# Refining a minibinder against an Arthrobacter helicase-associated protein

The target is a helicase-associated protein from Arthrobacter sp., possibly a single domain of it: MDRWLRRAPDAEWVLMYRLGLSRKRIAELVRVHPALIGYHLVIARRQHPGLEAEHQTAAGAAAVPHPSPTDLARMEEVIAWVSGEGRLPEDPAGDRGERSMARWLSARRREAAEGTLDPAYSSGLSRVPGWLENRREVEDEARWHHRLAQLAAYRAEGNDWPR

The starting design is a 79-residue minibinder: SVNFSESEKRRIEAILREVLAEHGIELSNKGIEILFQMFKHLKGMLPKATWEQVAREVVDIALEDGGEVIKDLKAVKDD

Backbone model:
Amino acid sequence: MDRWLRRAPDAEWVLMYRLGLSRKRIAELVRVHPALIGYHLVIARRQHPGLEAEHQTAAGAAAVPHPSPTDLARMEEVIAWVSGEGRLPEDPAGDRGERSMARWLSARRREAAEGTLDPAYSSGLSRVPGWLENRREVEDEARWHHRLAQLAAYRAEGNDWPR
Amino acid sequence: SVNFSESEKRRIEAILREVLAEHGIELSNKGIEILFQMFKHLKGMLPKATWEQVAREVVDIALEDGGEVIKDLKAVKDD
Repeated sequence: MDRWLRRAPDAEWVLMYRLGLSRKRIAELVRVHPALIGYHLVIARRQHPGLEAEHQTAAGAAAVPHPSPTDLARMEEVIAWVSGEGRLPEDPAGDRGERSMARWLSARRREAAEGTLDPAYSSGLSRVPGWLENRREVEDEARWHHRLAQLAAYRAEGNDWPR
Repeated sequence: SVNFSESEKRRIEAILREVLAEHGIELSNKGIEILFQMFKHLKGMLPKATWEQVAREVVDIALEDGGEVIKDLKAVKDD
């Protein structure tokens, strides 16, 4: 029996394709010529007739383009900035470059909250401690706790609830 | 894994170019080298097939699904 028939195509490359990644994107991620990825995918489609439908469904559901080399370079720029400054970029307080990075990072936070963040971003941004934390959310939490304490003090004085 | 001498590799590459020529296709030397890697893999899966049979199947695979594989191979240029 030809044992290669059971191990070809590469199972991880086929999984990446089923999850919606294009042939060229897979090639970039695994550093293999795209023609070789394509060869594996032809064999995979012969073995699994539903593979292309699964790919198209996953690719359509992801609607958001996978990060380009330019997109990944932007991520590395943000990582380098945080490493050098020792803090996260801030939108209202920074110069144009810092505000741009803050907006970029906010977009990635929204994607993470929605469950649509590309794995390349989640992997890369893991090098930035606390990048998911939103300073405004922390400030809002503090204001809420302060107001709650005020209401508790008001009631402790024998007053009824305001309003 | 299947290994070939340099003289065997040159003979296989000649067969691959001949099969490609039947389809009106010409590849760079680097493109042929990539196609040869596919040949090695497929020959290992089909040990009883002749070199010509494996070469024809490799080219058929490269042309399958709208020819995306052959398109990528055509884009490969020599140094």

The site centres on a helical stretch of the target bearing Pro34, Ala35, Leu36, Gly38, Tyr39 and Val42, with His33 in the adjoining loop and Arg23, Arg45 and Arg46 adding positive charge. The binder meets it with its second, third and fourth helices and nearby loops.

Nothing here has been assayed: the structures and all effects on binding are a model's predictions. Each round is compared with the working design, the best one so far. Every swapped residue belongs to the binder.

## Round 1: Leu46 to Arg

After Leu46 is swapped to Arg, the binder is predicted to bind more tightly. Neither side chain at this loop position keeps a steady contact with the target. Elsewhere, the binder's Ile61 gains packing against the target's Arg46, but the contacts do not show how the swap brings this about. The variant becomes the working design.

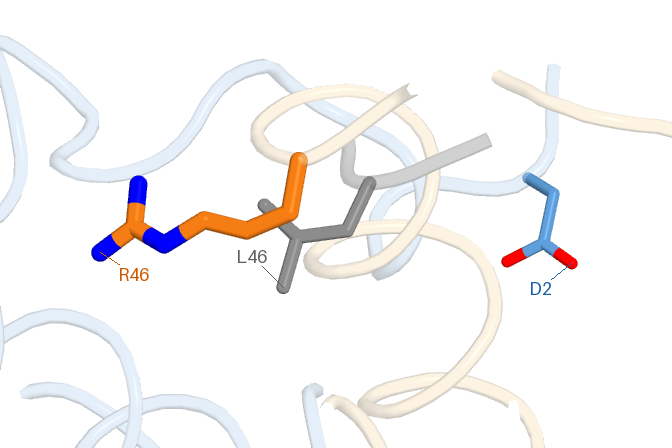
Leu46 to Arg is shown near the target's Asp2, with the old side chain gray, the new one orange and target residues blue. In every panel, a dashed line is a polar contact in that particular model; only those that persist from model to model count as bonds in the text.

## Round 2: Gln37 to Glu

The Gln37 to Glu variant, modelled with the target, seems no different as a binder. In helix 2, Gln37 rests against the target's Trp4, whereas Glu finds no lasting partner. That contact appears dispensable, and the working design is unchanged.

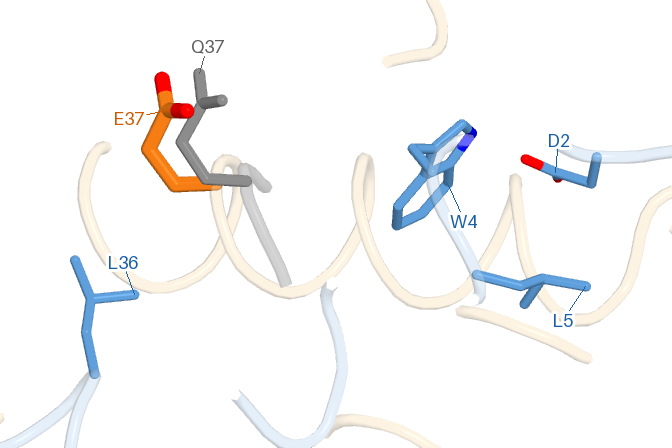
Gln37 to Glu is shown with the target's Asp2, Trp4, Leu5 and Leu36.

## Round 3: Glu13 to Leu

Swapping Glu13 to Leu is predicted to be neutral for binding. The position lies in helix 1, away from the target, so a hydrophobic side chain has no target surface to cover. Glu13 stays.

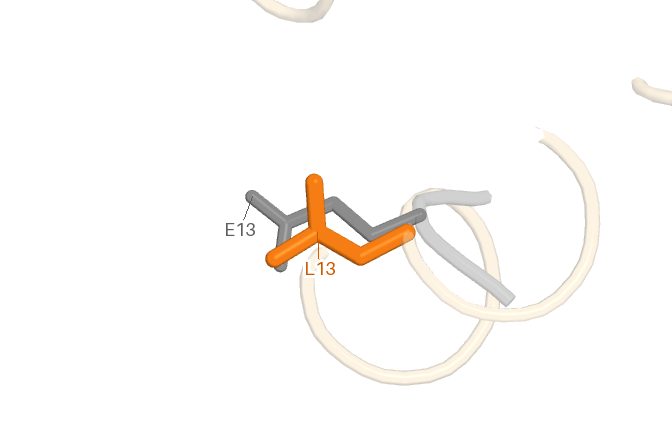
Glu13 to Leu is shown with no target residue near enough to draw.

## Round 4: Met38 to Tyr

If Met38 is swapped to Tyr, the binder is expected to bind far less strongly. Met38, in helix 2, fits against the target's Ala35, Leu36 and Tyr39; with Tyr, the complex cannot be modelled reliably. A flexible, nonpolar chain can probably follow this surface where a rigid ring cannot. Met38 stays.

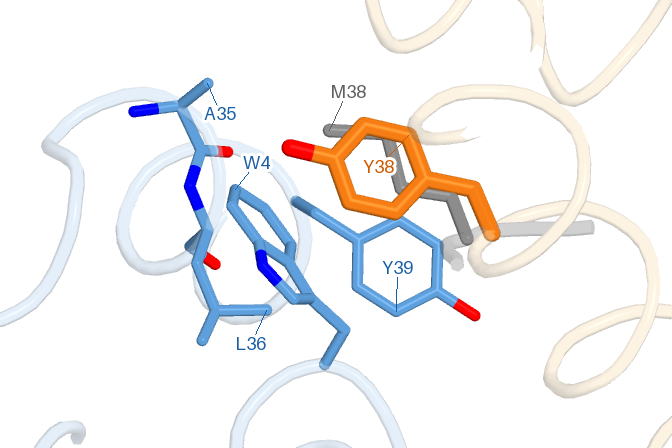
Met38 to Tyr is shown with the target's Trp4, Ala35, Leu36 and Tyr39.

## Round 5: Lys40 to Arg

According to the prediction, Lys40 to Arg leaves the binder no better or worse at holding the target. Lys40, in helix 2, has no steady partner, and Arg only grazes the target's Leu5. The charge is conserved and little is added, so the swap is not kept.

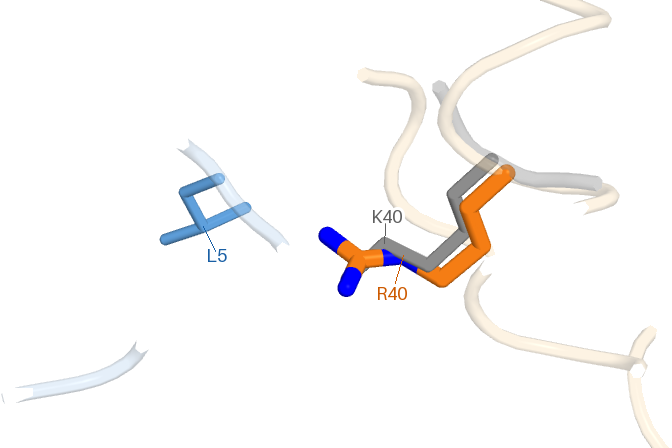
Lys40 to Arg is shown beside the target's Leu5.

## Round 6: Glu64 to Trp

After Glu64 is swapped to Trp, the binder is predicted to bind much as before. Glu64, in the loop after helix 3, touches the target's Val42 and forms a salt bridge with its Arg46. Trp lies against both, and the binder's Asp65 also picks up both, pairing with the arginine. Meanwhile the binder's Glu57 loses its bridge to that arginine, and Ile61 loses contact with both target residues. Gains and losses may cancel, and the working design stands.

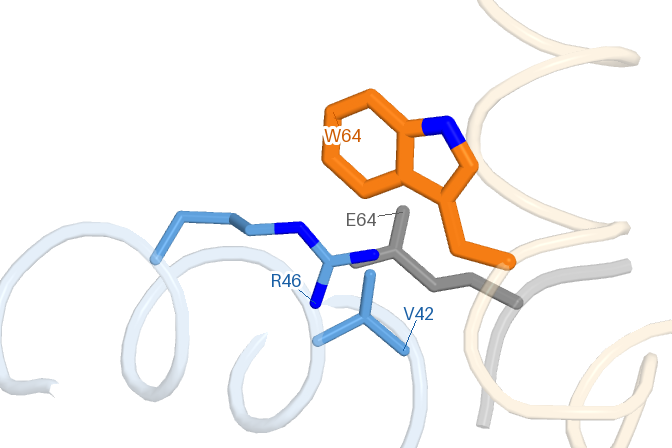
Glu64 to Trp is shown with the target's Val42 and Arg46.

## Round 7: Ile34 to Ser, His41 to Leu and Val69 to Ile

The variant combining Ile34 to Ser, His41 to Leu and Val69 to Ile seems, as modelled, a much weaker binder. In helix 2, Ile34 touches the target's Trp4 and His33, while His41 hydrogen-bonds to the target's Tyr39 and Ala8 backbone. Val69, in helix 4, sits against the target's Ala35 and Gly38.

The variant has no reliable placement. Lost packing, lost hydrogen bonds and crowding are all plausible causes, but this round cannot separate them. None of the swaps is kept.

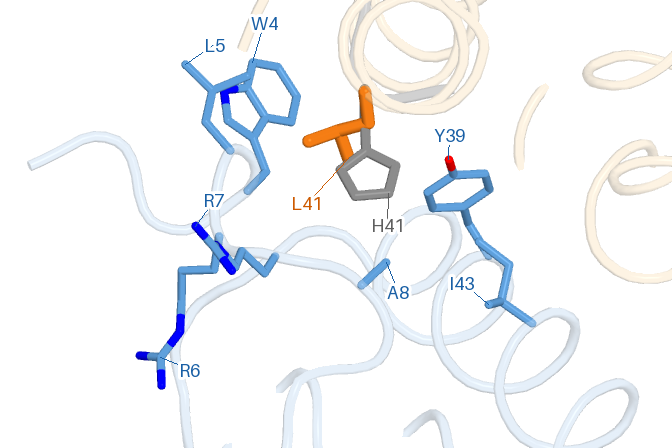
His41 to Leu is overlaid on the earlier design's pose, with the target's Trp4 through Ala8, Tyr39 and Ile43.

## Round 8: Met38 to Trp, Glu57 to Asp and Asp72 to Tyr

Applied together, Met38 to Trp, Glu57 to Asp and Asp72 to Tyr are predicted to be severely detrimental to binding. Trp brings another ring to the patch that Met38 covers. Asp shortens the helix 3 side chain that pairs with the target's Arg46. Tyr removes the charge of Asp72, in helix 4, which bridges to the target's Arg23 and touches its Pro34 and Ala35.

No dependable complex emerges. The result echoes round 4, though no single swap can be blamed, and all are discarded.

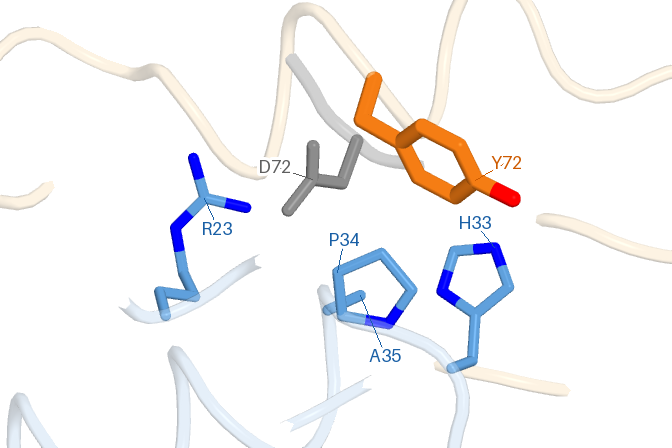
Asp72 to Tyr is overlaid on the earlier design's pose, with the target's Arg23, His33, Pro34 and Ala35.

## Round 9: Asp65 to Tyr

If Asp65 is swapped to Tyr, the binder is expected to bind less strongly. This loop aspartate forms a salt bridge with the target's Arg45. Tyr still lies against the arginine and hydrogen-bonds to the target's Glu52, while the binder's Glu68 takes up a bridge to the target's Arg45. These additions apparently do not replace what the short acid provides, so Asp65 stays.

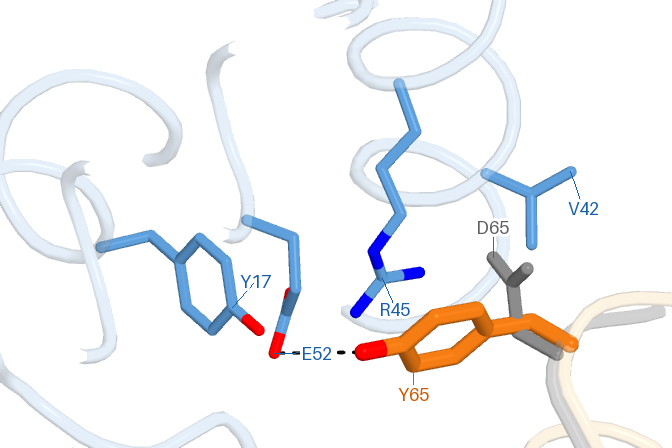
Asp65 to Tyr is shown with the target's Tyr17, Val42, Arg45 and Glu52.

## Round 10: Asp72 to Phe

According to the prediction, Asp72 to Phe makes the binder far worse at holding the target. Phe cannot form the salt bridge to the target's Arg23, its ring may crowd the target's Pro34 and Ala35, and the binder's placement becomes uncertain. A ring here is thus enough on its own to upset the modelled complex. Asp72 stays.

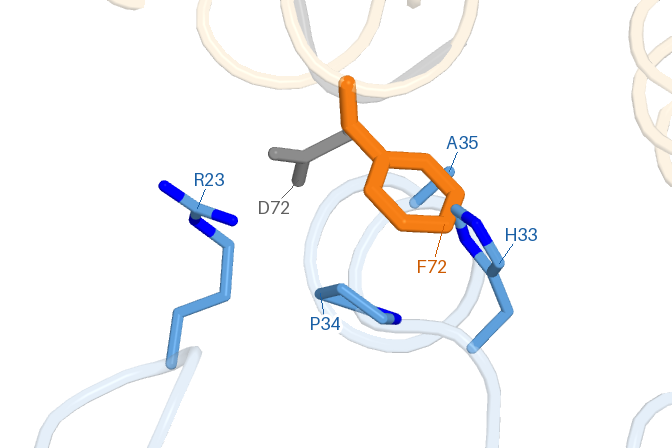
Asp72 to Phe is overlaid on the earlier design's pose, with the target's Arg23, His33, Pro34 and Ala35.

## Round 11: Asp65 to Thr

After Asp65 is swapped to Thr, the binder is predicted to bind much more loosely. Thr is small and polar but has no charge to offer the target's Arg45, and its branched shape may suit the loop poorly. The variant yields no trustworthy pose and is set aside.

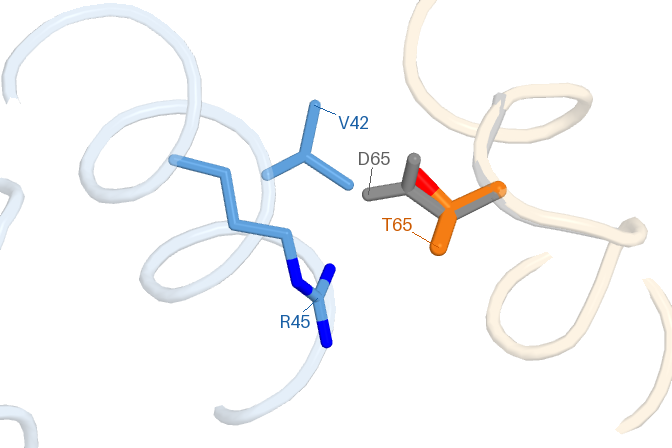
Asp65 to Thr is shown with the target's Val42 and Arg45.

## Round 12: Asp65 to Glu

The Asp65 to Glu variant, modelled with the target, seems a weaker binder. Glu keeps both the packing and the salt bridge with the target's Arg45, so the contacts alone do not explain the loss. Taken with Tyr and Thr, the result suggests that this loop needs the particular length and shape of Asp as well as its charge. Asp65 stays.

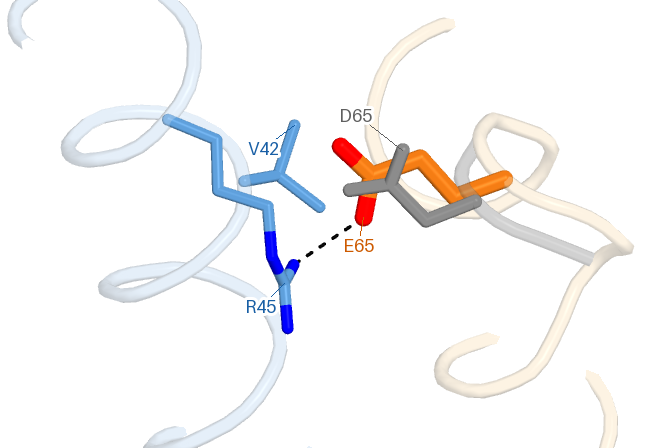
Asp65 to Glu is shown with the target's Val42 and Arg45.

## Round 13: His41 to Leu

Applied alone, His41 to Leu is predicted to be detrimental to binding. Leu settles against the target's Leu5 and Arg7 but cannot make the hydrogen bonds that His offers to the target's Tyr39 and Ala8 backbone. A new bond from the binder's Met38 backbone to that tyrosine seems insufficient compensation. The loss is smaller than in round 7, implying that the other swaps there contributed. The working design is unchanged.

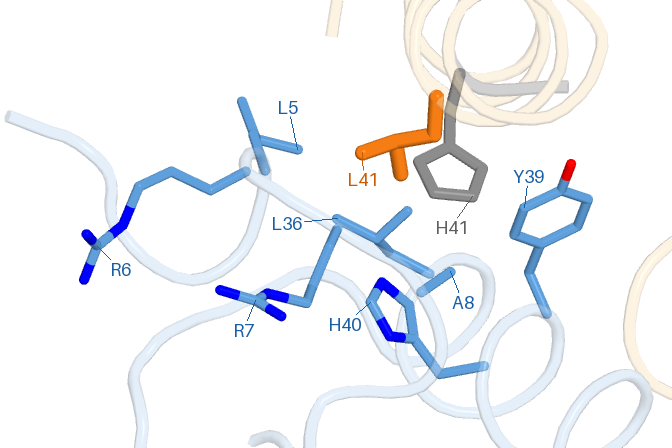
His41 to Leu is shown with the target's Leu5 through Ala8, Leu36, Tyr39 and His40.

## Round 14: Lys40 to Arg, Asp60 to Glu and Glu64 to Ala

If the binder takes Lys40 to Arg, Asp60 to Glu and Glu64 to Ala together, it is expected to bind more strongly. Arg40 has no steady contact. In helix 3, Asp60 has no partner, but the longer Glu reaches the target's Arg46. Ala64 gives up its predecessor's bridge to that arginine while staying against the target's Val42.

The binder's Glu57 and Ile61 also let go of the target's Arg46, and Asp65 trades packing on the target's Arg45 for its Val42. One well-placed acid may serve better than the earlier pair, although no swap can claim the gain alone. All three enter the working design.

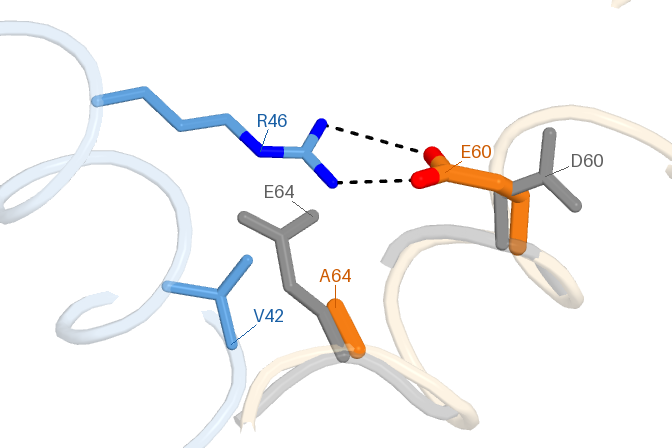
Glu64 to Ala and Asp60 to Glu are shown with the target's Val42 and Arg46.

## Round 15: Glu68 to Asp

According to the prediction, Glu68 to Asp leaves the binder's hold on the target about the same. Both acids bridge from helix 4 to the target's Arg23, and Asp also rests against it. Length seems to matter less here than at position 65. Glu68 stays.

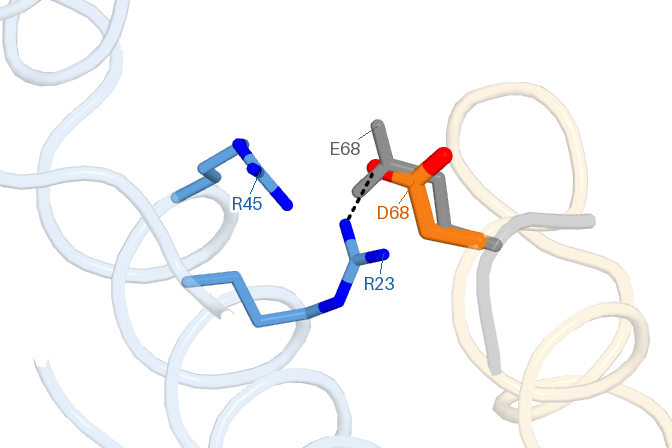
Glu68 to Asp is shown with the target's Arg23 and Arg45.

## Round 16: Glu60 to Lys

After Glu60 is swapped to Lys, the binder is predicted to bind more loosely. The salt bridge with the target's Arg46 disappears, and Lys finds no other partner. This supports a role for the bridge, though repulsion between like charges may add to the loss. Glu60 stays.

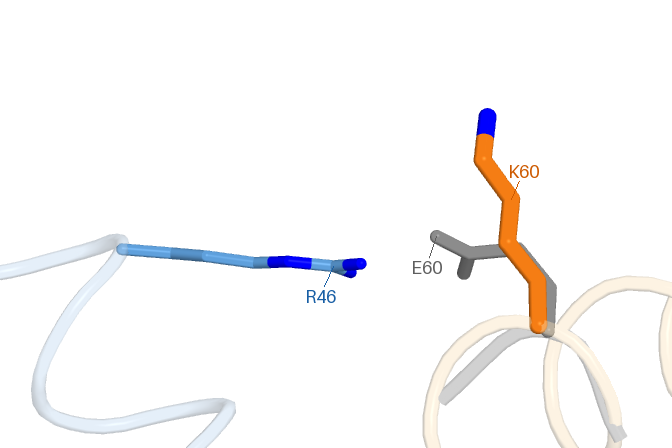
Glu60 to Lys is shown beside the target's Arg46.

## Round 17: His41 to Asn

The His41 to Asn variant, modelled with the target, seems a stronger binder. In the working design, His41 touches the target's Trp4, Ala8 and Tyr39 and hydrogen-bonds to the tyrosine. Asn keeps both interactions with the tyrosine and adds a hydrogen bond to the target's Arg6 backbone. The binder's Leu42 backbone now also bonds to the target's Tyr39, and its Met45 meets the target's Arg7 and Ala8.

Unlike Leu, the compact amide preserves hydrogen bonding, and it may let helix 2 settle closer than His does. Asn41 joins the working design.

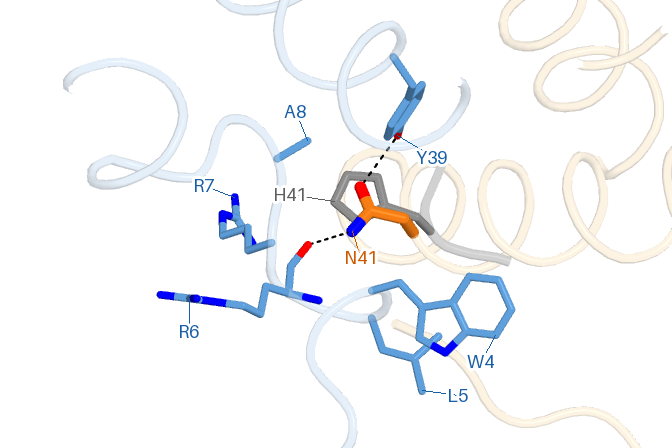
His41 to Asn is shown with the target's Trp4 through Ala8 and Tyr39.

## Round 18: Gln37 to Glu, Arg40 to Ser and Leu42 to Phe

Applied together, Gln37 to Glu, Arg40 to Ser and Leu42 to Phe are predicted to be neutral for binding. All lie in helix 2. Glu37 touches the target's Leu36, where Gln now has no steady contact, while Ser40 loses the contact that Arg40 has come to make with the target's Leu5. Phe42 retains the backbone hydrogen bond to the target's Tyr39 and adds packing on that residue and its neighbour Ile43. The effects may be small or may offset one another, and none of the swaps is kept.

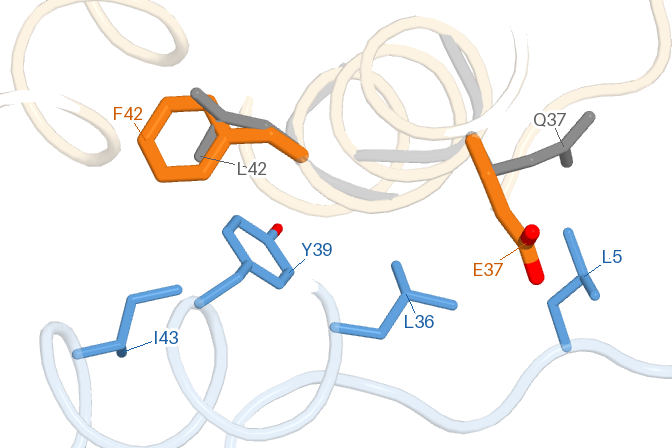
Leu42 to Phe and Gln37 to Glu are shown with the target's Leu5, Leu36, Tyr39 and Ile43.

## The final design

The best design is the one from round 17: SVNFSESEKRRIEAILREVLAEHGIELSNKGIEILFQMFRNLKGMRPKATWEQVAREVVEIALADGGEVIKDLKAVKDD

It carries Lys40 to Arg, His41 to Asn, Leu46 to Arg, Asp60 to Glu and Glu64 to Ala. It is predicted to bind far better than the starting design, and its interface is modelled with confidence.

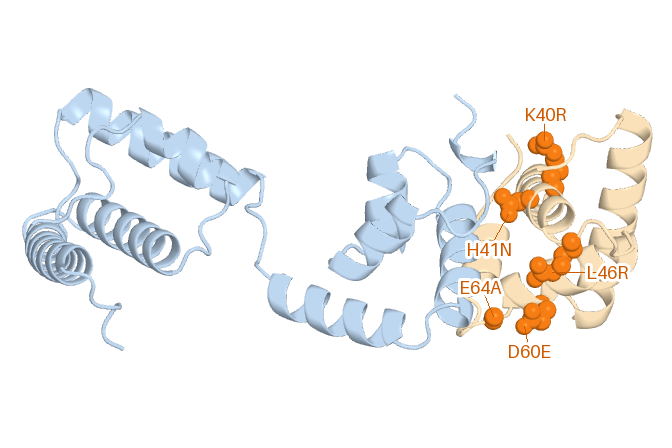
The whole final complex is shown with the target pale blue, the binder pale orange and the side chains that differ from the start as orange spheres.

## What this target wants from a binder

The predictions favor a nonpolar centre with acids around it. The binder's Met38 covers the target's Ala35, Leu36 and Tyr39, and Ile61 covers the target's Tyr39, Val42 and Ile43. The binder's Ile34, Ala64, Val69, Leu73 and Val76 extend this surface, though their individual contributions are not isolated. At binder position 41, a compact hydrogen-bonding side chain does best, with Asn linking the target's Tyr39 and Arg6 backbone.

Each of the site's flanking arginines is best met by an acid: binder Glu60 for target Arg46, binder Asp65 for target Arg45, and binder Asp72 for target Arg23, supported by either Glu or Asp at 68.

The predictions argue against aromatic rings at binder positions 38 and 72, Leu at 41, a positive charge at 60, and replacing Asp65, even with Glu. Positions 13, 37, 40 and 64 appear more tolerant. Extra contacts alone do not reliably help; the favored side chains fit the available space and keep the key polar partners paired.